# A nanobody against a stress-response A/B barrel protein

The target is a stress-response A/B barrel domain-containing protein from Oceanospirillales.

Target sequence: MIQHVVLFKLKPDATREQITVMDQSLAALCHSVEGLLFYSGGPNNSPENLERGYNFGFVMAFTDVKARDNYLPHPEHERVKEIIGELLLDAEDNVLVYDYEI

Starting nanobody, numbered sequentially along the chain: QVQLVESGGGLVQAGGSLRLSCAASGLTNGVLFMGWFRQAPGKEREFVAAIPRDGRTVYADSVKGRFTISRDNSKNTQYLQMNSLKPEDTAVYYCAAARFGYESGLLLEAYWGQGTQVTVSS

Folding the sequences together gives this model.
């Protein structure tokens, strides 16, 4: 199985409603992307001040490498990326991705 | 603490059926999905079927229409009904489960059973 971990730097003016739509759109991918087993995401609530500007994160689990690789260009994922793109801070490092086998 | 125990493997002729069971202990809360993987000798472990917490069923293309995954929450047990078995289904079948491993983190931990041998003769 592949764990896909993603952190975002969202704009400071992104509203709760906009973030909720993004979160729900990501979660809905579990029903349209083959081999996507699980989604969980949310805003940072850590009091440690170690988030480095990353204020939203999520995790996905995929059946295998093939399922993860098919997700990256998937049309439904591309549609959700348009929603995400409106909320991302304009910075080169606004997305952090870390994948590993579990 | 966490243990997954497979049962129901064995020798069967091509076209036959088997039902695998996986009993989970130490996973009383927080299980996000359960599933089956298999490994033939000298091959990589491959995905077979999964049943996420939301009750969806997910299958590898090679087993769609032949295998059915289900779960009994009252017994904390999942099942794999394998019909129309082929010699290429011969493998050790592993039960798997996943949950969050850290109290505050997003990191998943996977747990694996010891495996049960399925042998399909032609």
């Amino acid at each position: 199985m592949i764990q896909h971990v993603v952190l975002f730097k969202l704009k400071p003016d992104a509203t709760r409603e906009q973030i909720t739509v993004m979160d729900q759109s990501l979660a809905a991918l579990c029903h349209s992307v083959e081999g996507l087993l699980f989604y969980s995401g949310g805003p940072n609530n850590s009091p440690e001040n170690l988030e480095r500007g990353y204020n939203f994160g999520f995790v996905m689990a995929f059946t295998d490498v093939k399922a993860r690789d098919n997700y990256l260009p998937h049309p439904e994922h591309e549609r959700v990326k348009e929603i995400i793109g409106e909320l991302l801070l304009d910075a080169e490092d606004n997305v952090l991705v870390y994948d590993y086998e579990i | 603490q966490v243990q997954l125990v497979e049962s129901g493997g064995g020798l069967v002729q091509a076209g036959g059926s088997l039902r695998l069971s996986c009993a989970a202990s130490g996973l009383t809360n927080g299980v996000l999905f359960m599933g089956w993987f298999r490994q033939a000798p000298g091959k990589e472990r491959e995905f077979v079927a999964a049943i996420p917490r939301d009750g969806r069923t997910v299958y590898a293309d090679s087993v769609k229409g032949r295998f059915t995954i289900s779960r009994d929450n009252s017994k904390n047990t999942q099942y794999l009904q394998m019909n129309s078995l082929k010699p290429e289904d011969t493998a050790v079948y592993y039960c798997a489960a996943a949950r969050f491993g850290y109290e505050s983190g997003l990191l998943l931990e996977a747990y694996w059973g010891q495996g049960t041998q399925v042998t399909v003769s032609s």

All structures and binding outcomes here are computed predictions, not laboratory measurements.

## CDR3 and the target's strands

The first trial changes the binder's alanine 50 to tryptophan and leucine 108 to phenylalanine, and the modelled interface deteriorates sharply. In the starting design, Ala50 of CDR2 rests on the target's Leu37. Leu108 of CDR3 lies against target Gln3, Phe38, Val59 and Ile102, and its backbone hydrogen-bonds to Gln3. The variant has no reliable predicted pose. Crowding is plausible, since both side chains grow, but neither edit can be singled out.

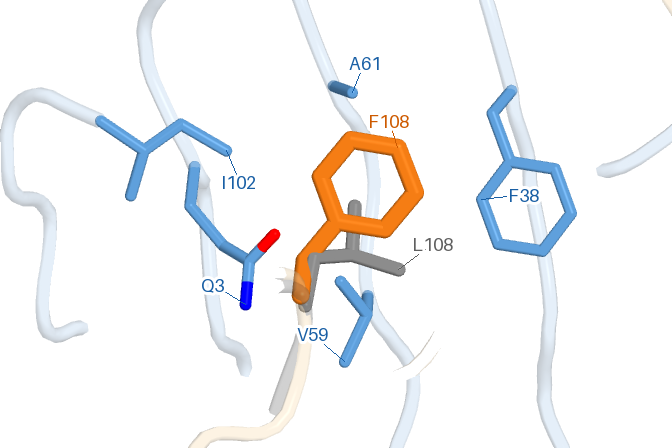
Leucine 108 to phenylalanine near target Gln3, Phe38 and Val59, with the old side chain gray, the new one orange and target residues blue. Throughout, dashed lines are the polar contacts of just the one model drawn; the description keeps to bonds found in a majority of the models.

With leucine 106 to phenylalanine alone, the modelled interface improves greatly. This CDR3 leucine only grazes the target's Gln3 and Val59, whereas the ring settles on the strand formed by Gly57, Phe58 and Val59. Glycine has no side chain and probably leaves room for a flat aromatic group. Although binder Phe100 and Leu108 both lose touch with Val59, the variant becomes the baseline.

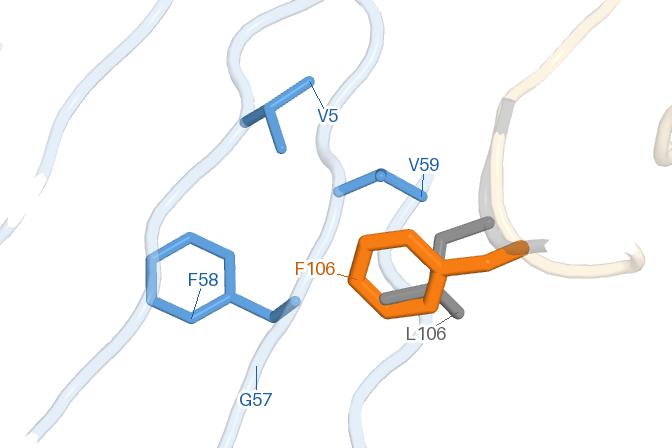
Leucine 106 to phenylalanine beside target Gly57, Phe58 and Val59.

Next come aspartate 54 to glutamate and leucine 107 to glutamate, under which the modelled interface deteriorates severely. In the baseline, Asp54 of CDR2 hardly reaches the target's His31, while Leu107 of CDR3 covers target Gln3 and Val5. No dependable pose emerges for the variant. Putting a charge against nonpolar Val5 seems the likelier cause, though the edits are not tested separately.

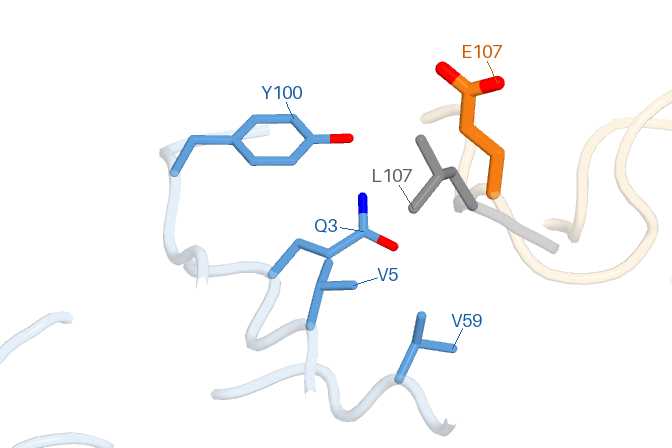
Leucine 107 to glutamate near target Gln3 and Val5, with the variant laid onto the earlier design's pose.

## Around the target's Met1

Alanine 98 to valine and tyrosine 102 to glutamate, both in CDR3, are tried together, and the modelled interface improves. Ala98 has no stable partner, but the larger valine reaches the target's Met1. Binder position 102 makes no lasting contact as either residue. Elsewhere, binder Leu108 gains target Val59 and Ala61, while binder Arg56 picks up His31 and loses its hydrogen bond to the Leu37 backbone. Nonpolar contact with Met1 is a reasonable but unproven explanation. Both edits join the baseline.

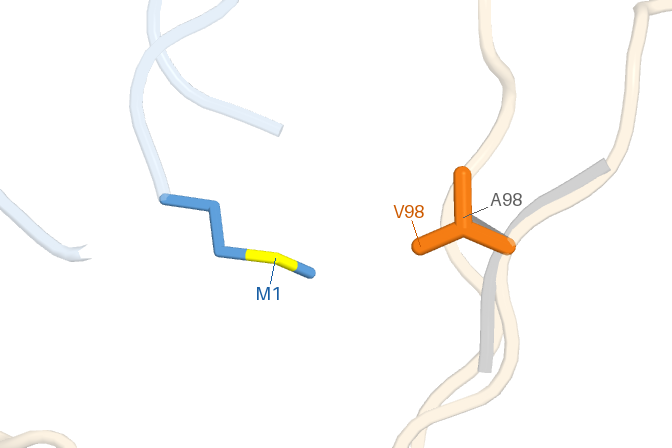
Alanine 98 to valine beside target Met1.

When phenylalanine 33 is changed to alanine, the modelled interface deteriorates. This CDR1 ring spans the target's Met1, Leu37, Phe38 and Ala61, and alanine retains only Leu37. Binder Pro52 gains contact with Leu37, and Arg56 shifts from target His31 to Cys30. These adjustments apparently cannot replace a large side chain covering a nonpolar patch, and Phe33 stays.

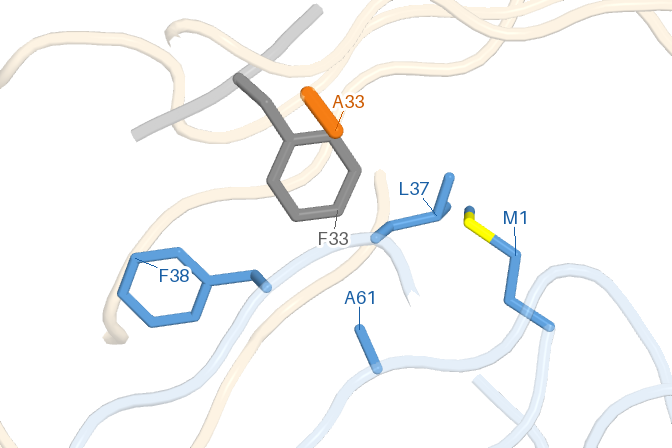
Phenylalanine 33 to alanine among target Met1, Leu37, Phe38 and Ala61.

The following trial pairs valine 98 to leucine with alanine 110 to asparagine. The modelled interface deteriorates drastically. In the baseline, these small CDR3 residues touch the target's Met1 and Ile102, respectively, but the variant cannot be placed with confidence. Leucine may be too long for its space, or asparagine too polar beside isoleucine. Neither edit is kept.

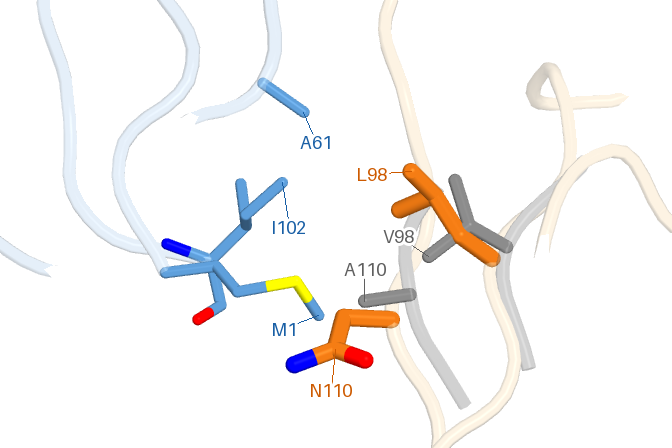
Valine 98 to leucine and alanine 110 to asparagine near target Met1 and Ile102.

## The sheet around Gln3, Phe38 and Val59

Changing leucine 107 to proline makes the modelled interface deteriorate. Locally the proline does well, adding the target's Gln3 and Val59 to the leucine's contact with Val5. Its neighbour Phe106, however, leaves target Gly57, Phe58 and Val59 for target Tyr98. Proline restricts the backbone and may reshape the loop, so that a local gain displaces a more valuable side chain.

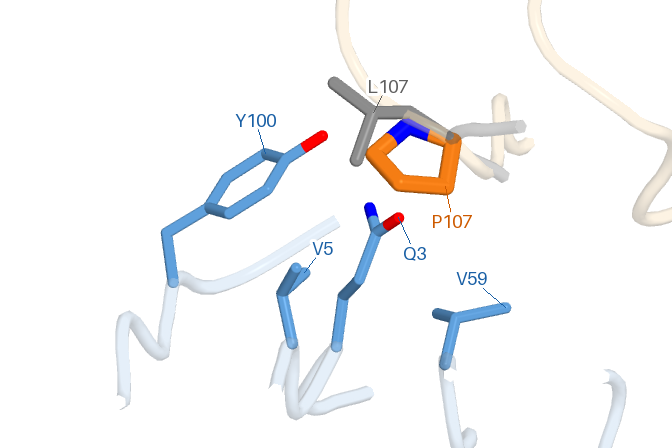
Leucine 107 to proline near target Gln3, Val5 and Val59.

Leucine 32 to glycine in CDR1 accompanies phenylalanine 100 to serine in CDR3, and the modelled interface deteriorates. Both original residues lean on the target's Phe38, and the binder's Phe100 also meets Ser40. Glycine merely brushes Phe38, and serine has no persistent contact. Binder Phe106 gains target Val5, but the loss of cover over Phe38, to which both edits contribute, probably matters more.

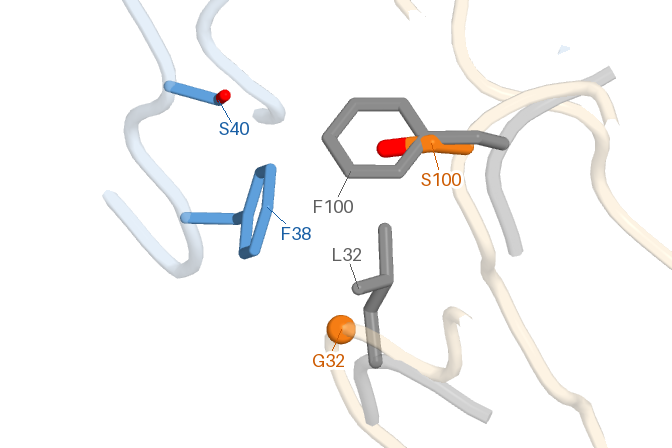
Leucine 32 to glycine and phenylalanine 100 to serine near target Phe38 and Ser40.

Under leucine 107 to serine, the modelled interface deteriorates markedly. The serine gives up packing on the target's Val5 and hydrogen-bonds to target Tyr100. Binder Arg56 and Phe106 also gain hydrogen bonds, and Phe106 reaches Val5. Meanwhile binder Leu108 loses Val59 and Ala61, and binder Phe100 loses Ser40. The new polar contacts seem a poor exchange for snug packing across the sheet.

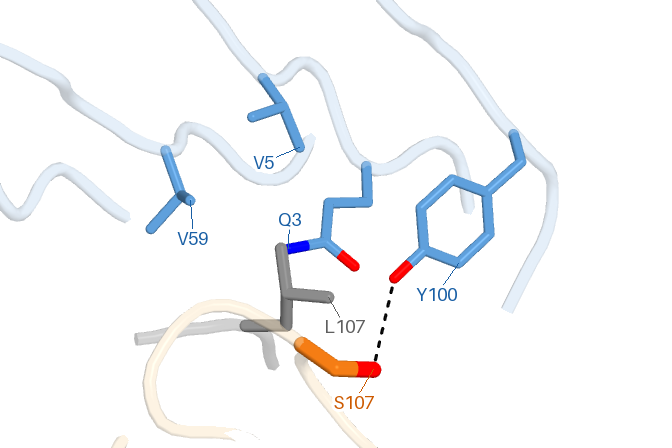
Leucine 107 to serine near target Val5 and Tyr100.

Arginine 56 to tyrosine and leucine 108 to proline come next, and the modelled interface deteriorates by a wide margin. In CDR2, tyrosine keeps the arginine's contact with the target's His31. Pro108 still touches target Gln3 and Val59 but loses Phe38 and Ala61, and its backbone hydrogen bond is to target Tyr100 instead of Gln3. Other contacts rearrange, with binder Phe100 moving off Phe38. Proline's rigidity and missing amide hydrogen make it a suspect, although Tyr56 may contribute.

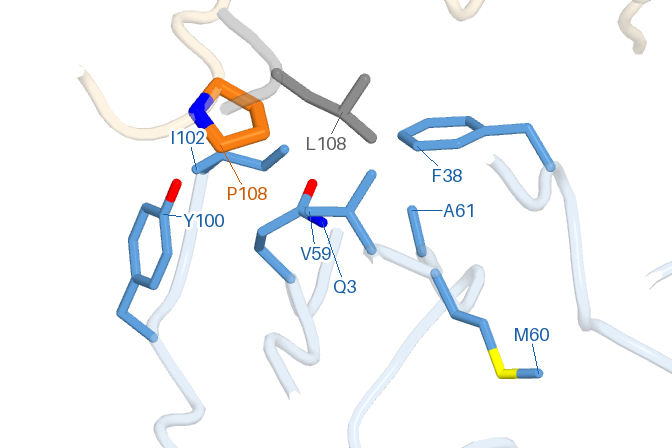
Leucine 108 to proline near target Gln3, Phe38, Val59 and Tyr100.

With phenylalanine 106 to isoleucine, the modelled interface deteriorates. The ring's contact with target Gly57, Phe58 and Val59 gives way to a faint touch on Gln3 and Val59, much as with the original leucine. Binder Arg56 also trades His31 for a hydrogen bond to the Leu37 backbone. Being hydrophobic appears insufficient at position 106, where the ring's reach and flatness probably count.

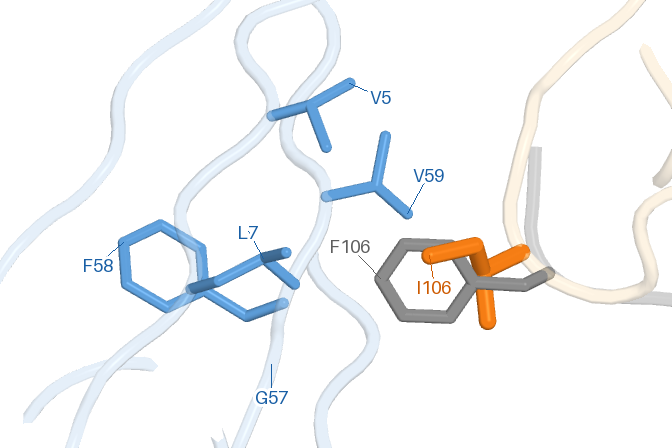
Phenylalanine 106 to isoleucine beside target Gly57, Phe58 and Val59.

## CDR2 and the target's Leu37

Proline 52 to threonine and valine 58 to asparagine are made together, and the modelled interface improves. Their own contacts hardly change: binder position 52 still skims the target's Leu37, and Asn58 rests on it as valine does. Binder Arg56 regains its hydrogen bond to the Leu37 backbone, while Leu108 loses target Ala61. That bond also returns in poorer variants, so the contacts do not explain the gain. Both edits enter the baseline.

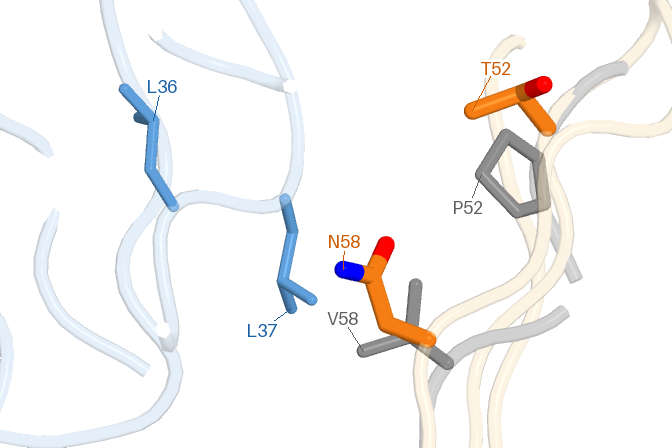
Proline 52 to threonine and valine 58 to asparagine beside target Leu36 and Leu37.

## Where CDR3 and CDR1 meet the sheet

On changing phenylalanine 106 to leucine and leucine 108 to aspartate, the modelled interface deteriorates steeply. No trustworthy pose remains. The first edit removes the ring from the target's Gly57 to Val59 stretch, reversing an earlier gain. The second puts a charge where leucine meets target Gln3, Phe38 and Val59, a largely nonpolar site that is unlikely to compensate a carboxylate for lost water. Both may contribute.

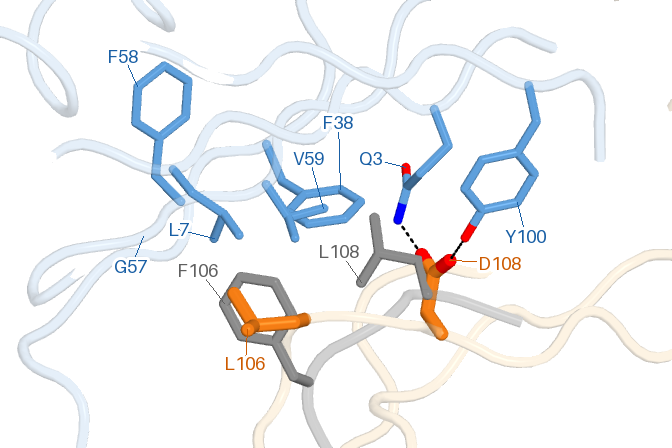
Phenylalanine 106 to leucine and leucine 108 to aspartate near target Gln3, Phe38, Phe58 and Val59.

Another trial combines phenylalanine 106 to valine with leucine 108 to phenylalanine. Here the modelled interface deteriorates heavily. Val106 scarcely reaches the target's Gln3 and Val59. Phe108 keeps the leucine's contacts, including the backbone hydrogen bond, and adds target Met60 and Ala61, so a ring can fit there. However, binder Leu107 loses target Val5, and framework Phe47 loses Leu37. Extra contact at 108 apparently does not offset these losses, though its own effect is not isolated.

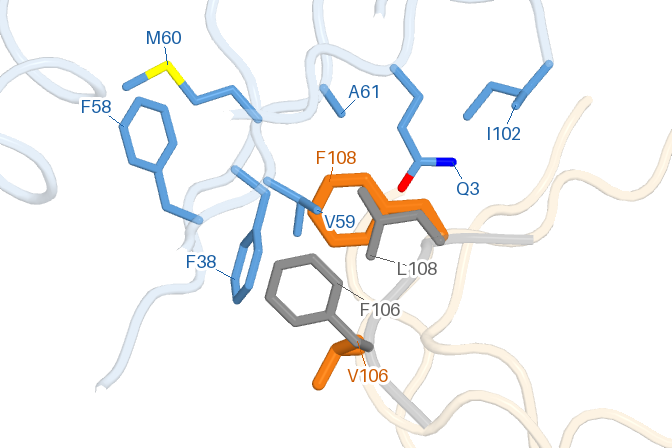
Phenylalanine 106 to valine and leucine 108 to phenylalanine near target Gln3, Phe38, Val59 and Met60.

Leucine 107 to serine is tried with alanine 110 to tyrosine, and the modelled interface deteriorates greatly. The baseline has Leu107 on the target's Gln3 and Val5, and Ala110 on Ile102, while the variant's placement is too uncertain to interpret. Tyrosine may crowd Ile102, but the serine edit is already very costly alone, so little can be concluded about position 110.

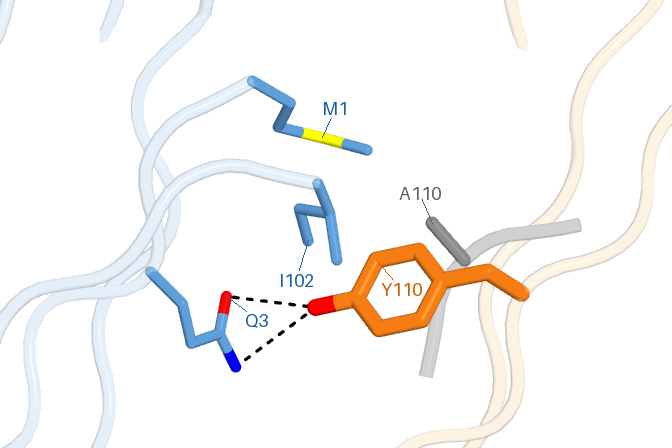
Alanine 110 to tyrosine near target Met1, Gln3 and Ile102.

When phenylalanine 33 to tyrosine accompanies alanine 110 to tyrosine, the modelled interface deteriorates severely. Again no convincing pose is found. One edit adds a hydroxyl to the ring covering target Met1, Leu37, Phe38 and Ala61, and the other puts a bulky ring where a methyl group meets Ile102. Either could disturb a close fit.

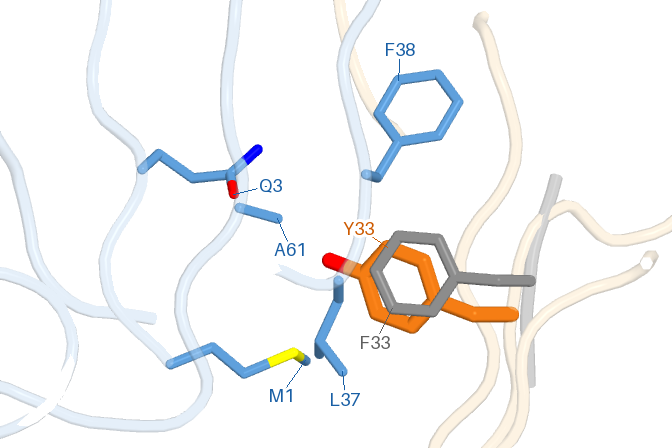
Phenylalanine 33 to tyrosine near target Met1, Leu37, Phe38 and Ala61.

With the binder's phenylalanine 100 changed to leucine, the modelled interface deteriorates sharply. The ring lies on the target's Phe38 and Ser40, whereas leucine holds no stable contact. Binder Leu108 also loses Val59, and Phe47 loses Leu37. New hydrogen bonds from binder Arg56 and Asn58, and a salt bridge from binder Lys64 to target Glu34, do not compensate. Since serine also fails to engage from this position, an aromatic ring seems the best-suited partner for Phe38.

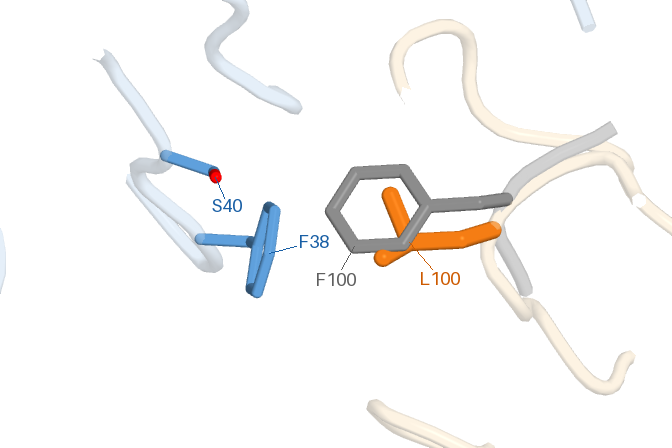
Phenylalanine 100 to leucine beside target Phe38 and Ser40.

Phenylalanine 33 to tyrosine is then paired with asparagine 58 to leucine, and the modelled interface deteriorates by a large amount. Tyr33 keeps the contacts with target Met1, Leu37, Phe38 and Ala61. Leu58 retains Leu37 and adds target Gly35, while binder Arg56 loses His31. Such small changes do not explain the drop. A partly buried hydroxyl at 33 could be costly, but neither edit is isolated.

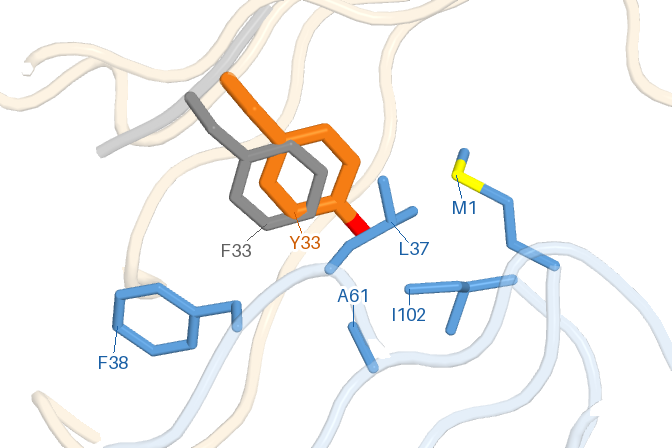
Phenylalanine 33 to tyrosine among target Met1, Leu37, Phe38 and Ala61.

## The complex as a whole

The best design is the baseline set by the CDR2 pair, and it differs from the start by Thr52, Asn58, Val98, Glu102 and Phe106. Its modelled interface is greatly improved over the starting one and is predicted with confidence.

Final sequence: QVQLVESGGGLVQAGGSLRLSCAASGLTNGVLFMGWFRQAPGKEREFVAAITRDGRTNYADSVKGRFTISRDNSKNTQYLQMNSLKPEDTAVYYCAAVRFGEESGFLLEAYWGQGTQVTVSS

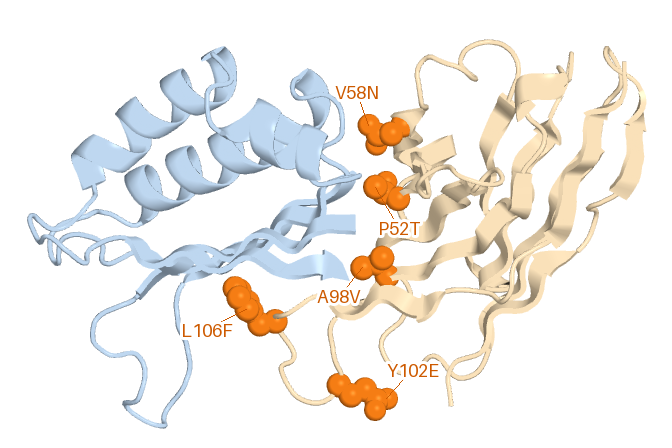
The whole final complex, with the target pale blue, the binder pale orange and the side chains that differ from the start as orange spheres.

The predictions favor broad nonpolar cover of the target's strands, carried by binder phenylalanines: Phe33 over Met1, Leu37, Phe38 and Ala61, Phe100 on Phe38 and Ser40, and Phe106 along Gly57 to Val59. They also favor leucine at binder position 107, over Gln3 and Val5, and at 108, where it meets Phe38 and Val59 and its backbone bonds to Gln3.

On evidence from paired edits only, the preferred designs have Leu32 against target Phe38, Val98 against Met1, and small alanines at 50 and 110 against Leu37 and Ile102. Polar residues are accommodated at binder positions 52, 56 and 58, beside target Leu37 and His31.

The predictions argue against replacing the key rings with smaller or aliphatic side chains, and against proline or serine at 107. Less directly, they disfavor charges at 107 and 108, proline at 108 and tyrosine at 33. In these models, extra hydrogen bonds or a salt bridge do not make up for lost packing on the sheet.